Designing a minibinder for a Lipomyces cytidine deaminase-like protein

The surface this binder covers combines a helical stretch near the end of the target chain, the loop that follows it, and a separate loop from earlier in the sequence. It offers aromatic rings, charged side chains and exposed backbone. The target is a cytidine deaminase-like protein from Lipomyces, possibly a single domain of it, and the 73-residue binder meets it with its first and third helices.

Target sequence: MNDDQGLAIAYEEALKSYEEGGIPIGAVLISKDGVVLGRGHNERIQKNNPILHAETSALINAGNVPASVYKTATMYSTLASCFMCSGACILYGINRVVMGENKTVQGGEELLVSKGIELINMESEKCFQLMAKFISEKPHEWHQAHPEEFQVDE

Starting binder: MTRWEMLREAIRLLKRIQRRPSDEDARRFLGTVDRLRRENRRVLRESSDEDARIVAKARLYKAGRALEVYAAQ

Co-folded model of the target and the binder:
Amino acid sequence: MNDDQGLAIAYEEALKSYEEGGIPIGAVLISKDGVVLGRGHNERIQKNNPILHAETSALINAGNVPASVYKTATMYSTLASCFMCSGACILYGINRVVMGENKTVQGGEELLVSKGIELINMESEKCFQLMAKFISEKPHEWHQAHPEEFQVDE
Amino acid sequence: MTRWEMLREAIRLLKRIQRRPSDEDARRFLGTVDRLRRENRRVLRESSDEDARIVAKARLYKAGRALEVYAAQ
């Protein structure tokens, strides 16, 4: 399994979220051997739950995974992981993170790198376009999910 | 500077102003946002490229939000 194939699975999840009326962010956790451990998409809107991000949904759907499997797995996400999802990757020792794009918003890139996690930005135009489409159609729902985008946190 | 880079620069300047007000940073922020809005409104008026128009709408929304945050300071 290469990174284009991993990101394509995350993108399929993003499309599912979009079709459900949700924020079109998808993720997949894939083992070093190419096994899909868990996949999911943002469900903030669908489930009225602010912590159901794409990455957390993929981790939930993976269930409990041995630490040795996490250490060599890759988390693919169509958009840069926020601080919460970055923290989950750090906590479980997921040492490789591949994002589709970070033009829409930046997230925990510096945090991930500071912990020695390999971070790859694929600069996917299709991931970016899908997010731009959602924002153009539902700007207030995007703002409610990202109230900190324009504000200093600390 | 691309339209993407202008939006990123505007957000960076806004956050810097929030930490430490500066007349120079405020002028650069407002100028960058004004240019960003003009260029993306032009895309909406003149372009037949639907993907470009979609991105322009999203950028205009974010530019407007940045101005609202700035004005609330």
């Amino acid at each position: 399994m290469n990174d284009d194939q991993g990101l394509a699975i995350a993108y399929e999840e993003a499309l599912k979220s979009y079709e459900e009326g949700g924020i079109p962010i998808g993720a997949v956790l894939i083992s070093k051997d190419g096994v899909v451990l868990g996949r999911g998409h943002n469900e903030r809107i669908q489930k009225n739950n602010p912590i159901l991000h794409a990455e957390t949904s993929a981790l939930i759907n993976a269930g409990n995974v041995p630490a040795s499997v996490y250490k060599t797995a890759t988390m693919y996400s169509t958009l840069a992981s926020c601080f919460m999802c970055s923290g989950a990757c750090i906590l479980y020792g997921i040492n490789r993170v591949v994002m589709g794009e970070n033009k829409t918003v930046q997230g925990g890139e510096e945090l991930l790198v500071s912990k020695g996690i390999e971070l790859i930005n694929m600069e996917s135009e299709k991931c970016f376009q899908l997010m731009a489409k959602f924002i153009s159609e539902k700007p207030h729902e995007w703002h409610q999910a990202h109230p900190e985008e324009f504000q200093v946190d600390e | 500077m691309t339209r993407w880079e202008m939006l990123r620069e505007a957000i960076r300047l806004l956050k810097r102003i929030q930490r430490r007000p500066s007349d120079e940073d405020a002028r650069r922020f407002l100028g960058t946002v004004d240019r960003l809005r003009r260029e993306n409104r032009r895309v909406l008026r003149e372009s037949s490229d639907e993907d470009a128009r979609i991105v322009a709408k999203a950028r205009l929304y974010k530019a407007g939000r940045a101005l609202e945050v700035y004005a609330a300071q």

All structures and binding effects here are computed predictions, not measurements. Each mutant is made from and compared with the parent, the best design so far. Mutations always belong to the binder.

1. Would R to S at position 8, with A to L at position 66, disrupt binding? Prediction: yes, binding is disrupted. In the parent, R8 on the first helix hydrogen-bonds to the target's N102 backbone and touches Q106, while A66 on the third rests against the target's F150. The mutant cannot be placed reliably. Serine may be too short or leucine too bulky.

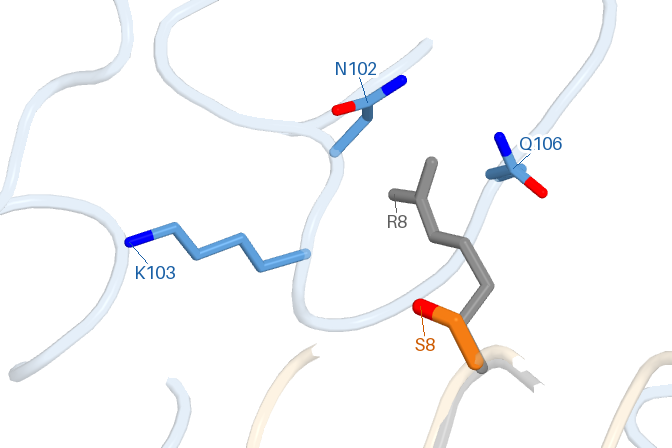
R to S at position 8, overlaid on the parent's pose near target N102, K103 and Q106, with the old side chain gray, the new one orange and target residues blue. Each close-up shows one of several predicted models, with close polar atoms joined by dashes; a bond that most other predictions lack is treated as absent in the text.

2. True or false: R to K at position 65 changes predicted binding very little. Prediction: false; binding improves. On the third helix, arginine lies against the target's H143 and F150 and hydrogen-bonds to H143. Lysine touches both without that bond, so the bond seems dispensable, though the contacts do not explain the gain. K65 is carried forward.

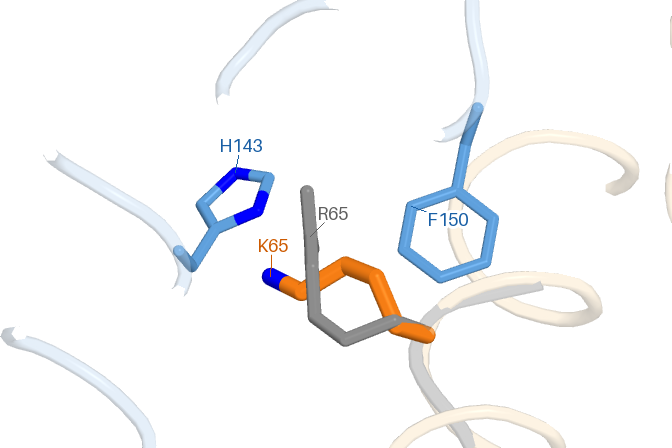
R to K at position 65, beside target H143 and F150.

3. Is R to V at position 8, with I to M at position 54, positive, negative or null for affinity? Prediction: most likely strongly negative. Valine cannot offer arginine's hydrogen bond to the target's N102, and flexible methionine replaces a branched third-helix side chain seated against target A132 and K133. No dependable complex emerges, and either mutation could be responsible.

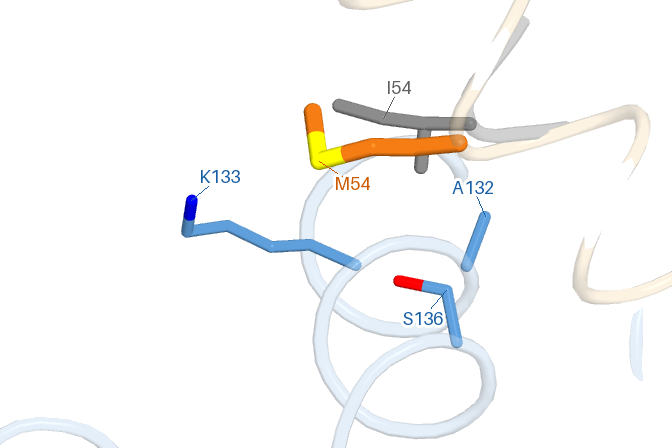
I to M at position 54, near target A132, K133 and S136.

4. Would R to E at position 8, with K to R at position 62, disrupt binding? Prediction: yes, severely. The parent's K62, on the third helix, hydrogen-bonds to the target's T104 backbone, touches F150 and forms a salt bridge with E149. Arginine keeps that charge in a larger group, while glutamate reverses the charge at position 8. The binder's placement becomes uncertain, leaving the cause open.

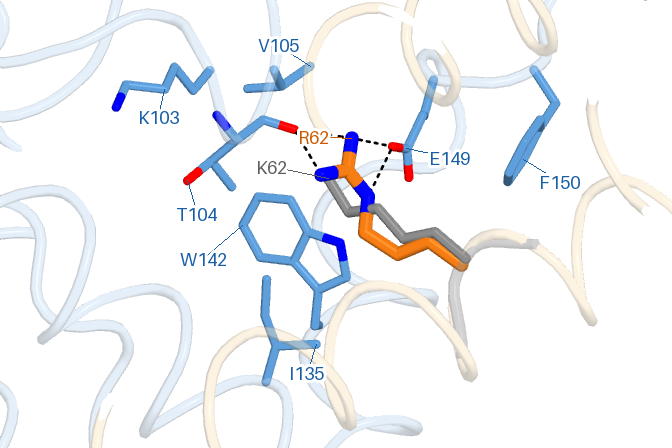
K to R at position 62, near target T104, E149 and F150.

5. True or false: I to S at position 54, with K to I at position 62, hardly alters predicted binding. Prediction: false; binding deteriorates sharply. No reliable pose is found. Serine offers less surface to the target's A132 and K133, and isoleucine can supply neither lysine's salt bridge to E149 nor its bond to T104.

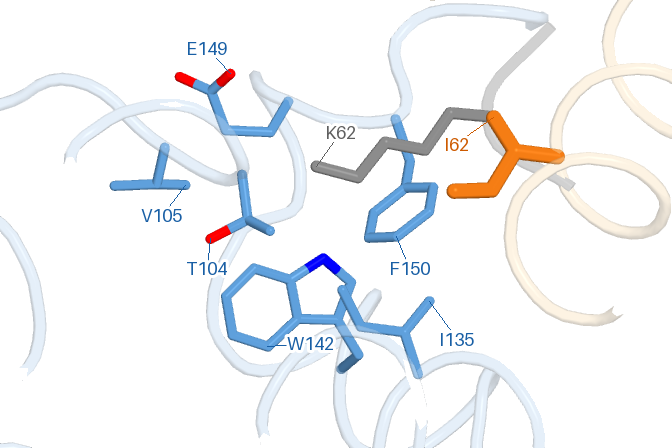
K to I at position 62, near target T104, W142 and E149.

6. How does K to I at position 62, with K to R at position 65, rate for affinity? Prediction: strongly negative, most likely. The complex is again unresolved. Arginine at 65 may cost something, but the starting design accommodates it, so suspicion falls mainly on losing the charged tip of the binder's K62.

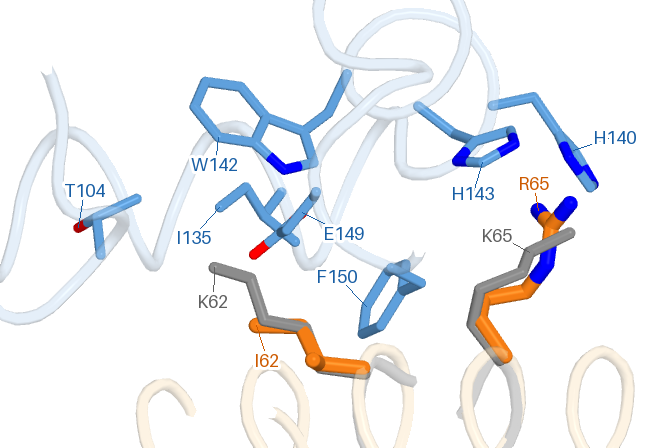
K to I at position 62 and K to R at position 65, overlaid on the parent's pose near target T104, H143 and E149.

7. Would K to H at position 15, with D to S at position 51, disrupt binding? Prediction: yes, badly. From the first helix, K15 hydrogen-bonds to the target's E149 backbone and lies along F150 and V152; D51, on the third, touches target Q129. Both replacements are shorter and largely uncharged, and may miss these partners, but there is no trustworthy pose to inspect.

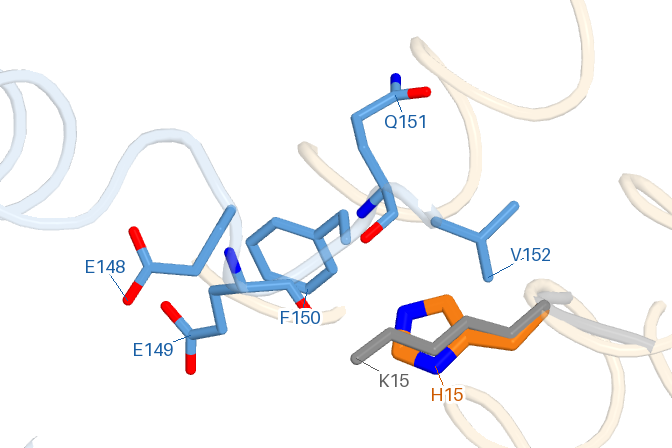
K to H at position 15, overlaid on the parent's pose near target E149, F150 and V152.

8. True or false: N to S at position 40, with K to F at position 65, leaves predicted binding much as it is. Prediction: false; binding improves greatly. Position 40, on the second helix, has no lasting target contact either way. Phenylalanine keeps lysine's neighbors, target H143 and F150, and adds P139 and H140. The binder's K62 also gains target W142, although Y61 loses its bond to the target's P139 backbone. A nonpolar ring nestling among rings is the likely explanation, but it is not tested alone. Both mutations are carried forward.

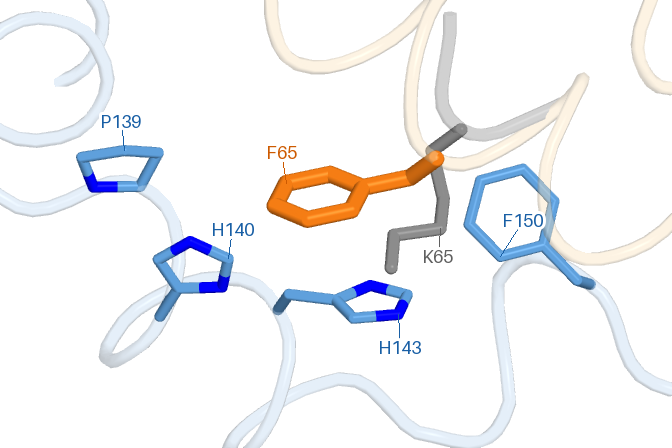
K to F at position 65, among target P139, H140, H143 and F150.

9. Is W to L at position 4, with R to E at position 19, positive, negative or null for affinity? Prediction: most likely very negative. At opposite ends of the first helix, W4 covers the target's K103, T104 and F128, and R19 touches V152. The mutant has no convincing pose. Leucine covers less, and glutamate might be repelled by the target's acidic tail.

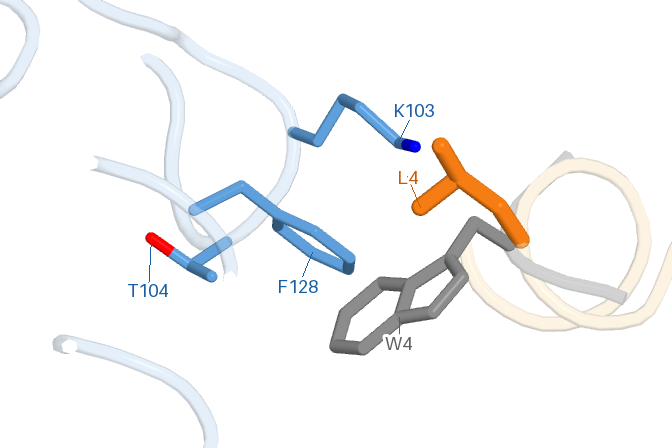
W to L at position 4, overlaid on the parent's pose near target K103, T104 and F128.

10. Would W to F at position 4, D to N at position 51 and V to T at position 55 together disrupt binding? Prediction: no, they enhance it. F4 retains only the target's K103, so tryptophan's wider coverage seems unnecessary. N51 still touches target Q129. T55, on the third helix, keeps valine's contact with target F128 and adds a hydrogen bond to Q129. The credit cannot be divided here, and all three are carried forward.

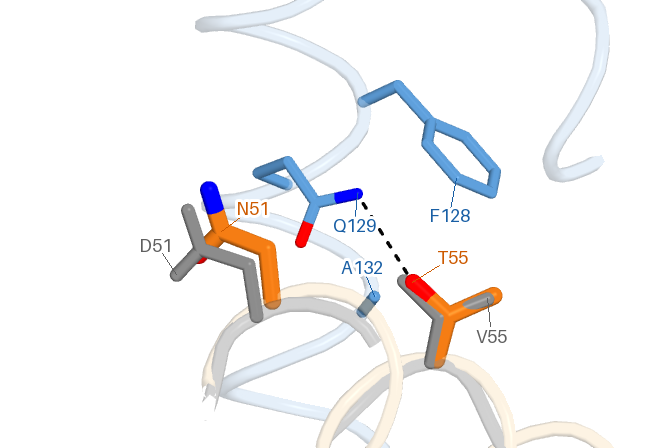
V to T at position 55 and D to N at position 51, near target F128, Q129 and A132.

11. True or false: R to K at position 19, with F to L at position 65, makes little difference to predicted binding. Prediction: false; binding falls steeply. No reliable complex is modelled. Lysine preserves the charge beside the target's V152, while leucine removes the flat ring beside H143 and F150. The lost ring is the likelier cause, though it is not isolated.

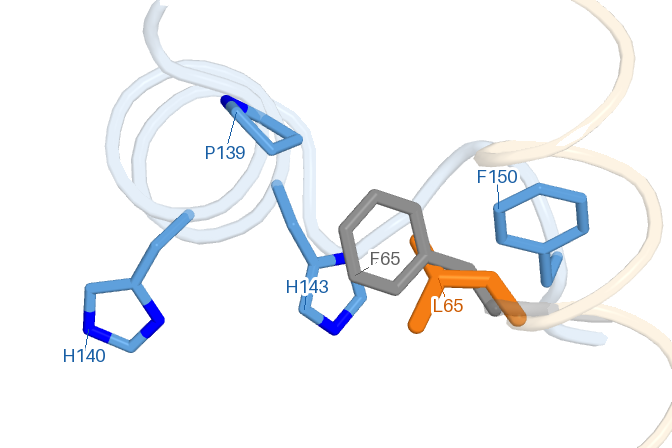
F to L at position 65, among target P139, H140, H143 and F150.

12. How do L to W at position 14, I to A at position 54 and F to T at position 65 together rate for affinity? Prediction: strongly negative, most likely. The pose is uncertain. Tryptophan may crowd the target's F150, which L14 touches from the first helix, while alanine and threonine may leave gaps beside target A132 and H143, respectively.

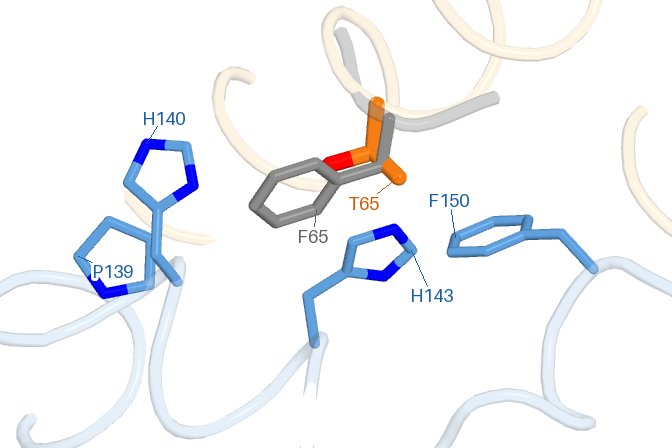
F to T at position 65, overlaid on the parent's pose near target P139, H140, H143 and F150.

13. Would F to Q at position 4, with R to W at position 8, disrupt binding? Prediction: no, binding is enhanced. Q4 stays against the target's K103 and adds a hydrogen bond to its backbone. R8, by now only grazing target Q106, gives way to a broad ring that also lies against K103. The pair plausibly suits both the polar backbone and the hydrocarbon stem of that lysine. Both are carried forward.

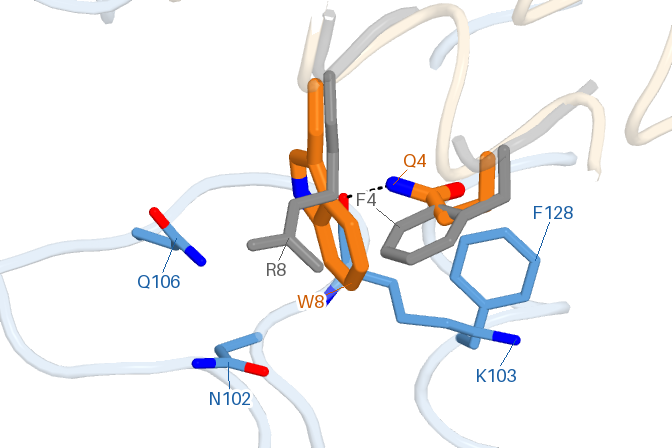
R to W at position 8 and F to Q at position 4, near target N102, K103 and Q106.

14. True or false: K to R at position 62, with A to S at position 66, barely shifts predicted binding. Prediction: false; binding deteriorates greatly. Arginine keeps the links to the target's T104 and E149 and reaches I135, but S66 loses alanine's contact with F150. The binder's Q18 also loses its hydrogen bonds to the target's F150 and V152 backbone. New backbone bonds from binder W8 and K15 apparently do not compensate.

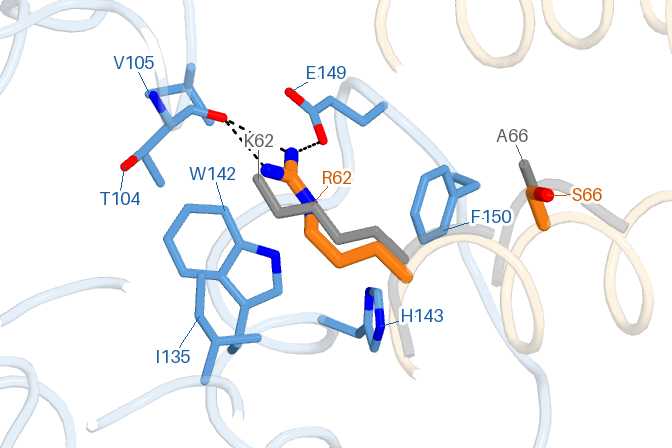
K to R at position 62 and A to S at position 66, near target T104, E149 and F150.

15. Is I to Y at position 54, with F to Y at position 65, positive, negative or null for affinity? Prediction: most likely strongly negative. Y54 keeps the target's K133 but loses A132. Y65 hydrogen-bonds to target H143 yet gives up P139 and H140, and the binder's V69 leaves F150. The added bond seems a poor trade for close nonpolar fit.

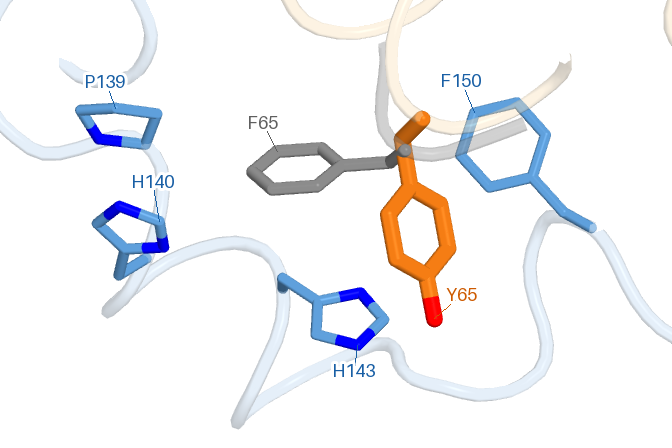
F to Y at position 65, near target P139, H140, H143 and F150.

16. Would I to Y at position 54, with Y to F at position 61, disrupt binding? Prediction: yes, severely. The mutant finds no dependable position. Y61, on the third helix, touches the target's S136 and P139, and phenylalanine removes only its hydroxyl. Tyrosine at 54, shared with the previous mutant, may be too large, though the hydroxyl could matter too.

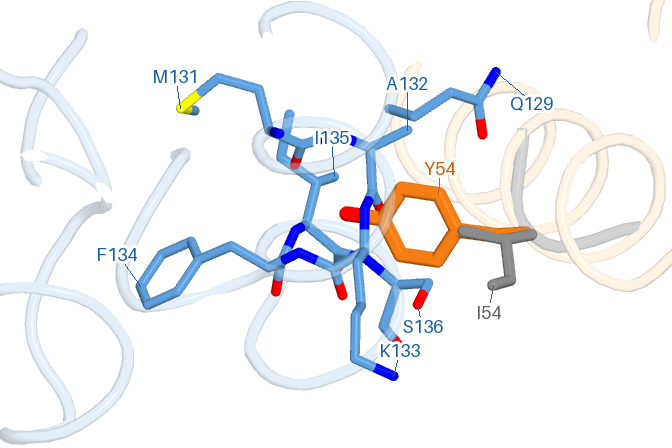
I to Y at position 54, overlaid on the parent's pose near target A132, K133 and S136.

17. True or false: F to H at position 65 has little effect on predicted binding. Prediction: false; binding drops sharply. Histidine keeps the target's H143 and F150 but loses P139 and H140, and the binder's K62 and V69 slip from target W142 and F150, respectively. This lone mutation shows that phenylalanine matters here; a smaller, more polar ring seems unable to fill the site.

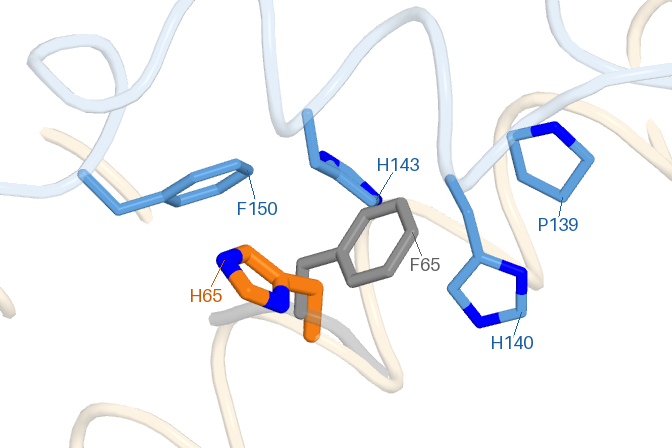
F to H at position 65, among target P139, H140, H143 and F150.

18. How does T to V at position 55 rate for affinity? Prediction: null, most likely. Valine keeps the contact with the target's F128 and drops the hydrogen bond to Q129. That bond evidently adds little, hinting that the gain in mutant 10 owes more to its other mutations. The parent keeps T55.

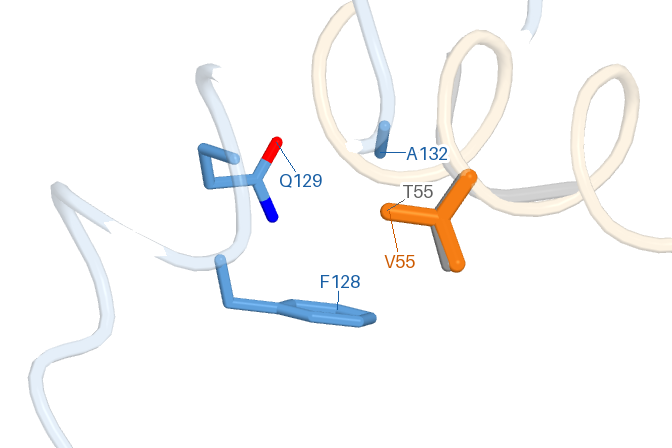
T to V at position 55, near target F128, Q129 and A132.

19. Would A to W at position 58, with F to R at position 65, disrupt binding? Prediction: yes, greatly. On the third helix, A58 sits against the target's A132 and I135; tryptophan also reaches K103, T104 and F128. However, R65 retains only target F150, and the binder's Q18 loses its bond to that residue's backbone. The bulk may displace the binder, or the missing phenylalanine may account for the loss.

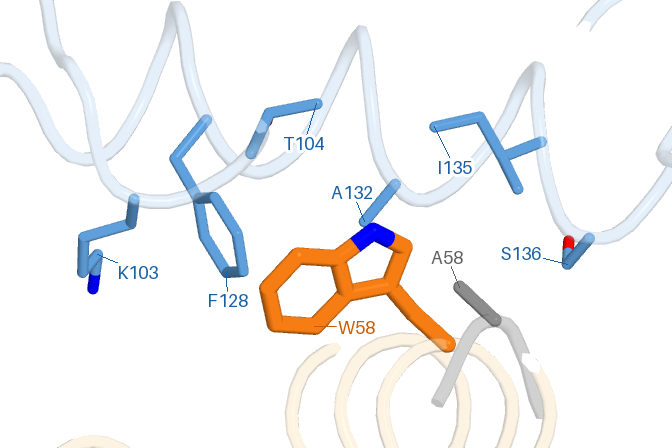
A to W at position 58, near target K103, T104, F128, A132 and I135.

The best design overall is mutant 13, carrying Q4, W8, S40, N51, T55 and F65. It has a confidently modelled interface and is predicted to bind far better than the start.

Final binder: MTRQEMLWEAIRLLKRIQRRPSDEDARRFLGTVDRLRRESRRVLRESSDENARITAKARLYKAGFALEVYAAQ

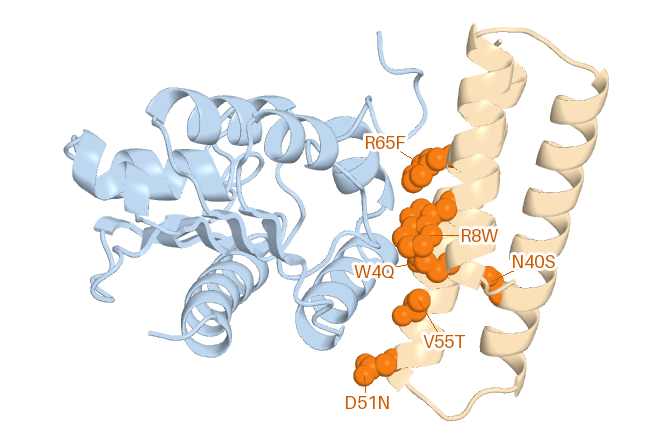
The final complex, with the target pale blue, the binder pale orange and side chains that differ from the start as orange spheres.

The predictions favor a nonpolar cradle for the target's F150, built from binder I11, L14, F65, A66 and V69. Position 65 has the clearest preference: phenylalanine, which also reaches target P139, H140 and H143. The favored designs keep binder K62 to engage the target's E149 and T104, and Q18 to bond with the F150 and V152 backbone. Binder Q4 and W8 together suit target K103. Along the target's helical stretch, the predictions favor keeping binder I54, a small A58 and Y61, with either threonine or valine at 55.

They argue against histidine at 65 and, less firmly because other mutations are present, against other substitutes for that phenylalanine, replacing K62 or I54, or changing A66. Extra hydrogen bonds or extra bulk are not favored when they come at the expense of the fit around the target's F150.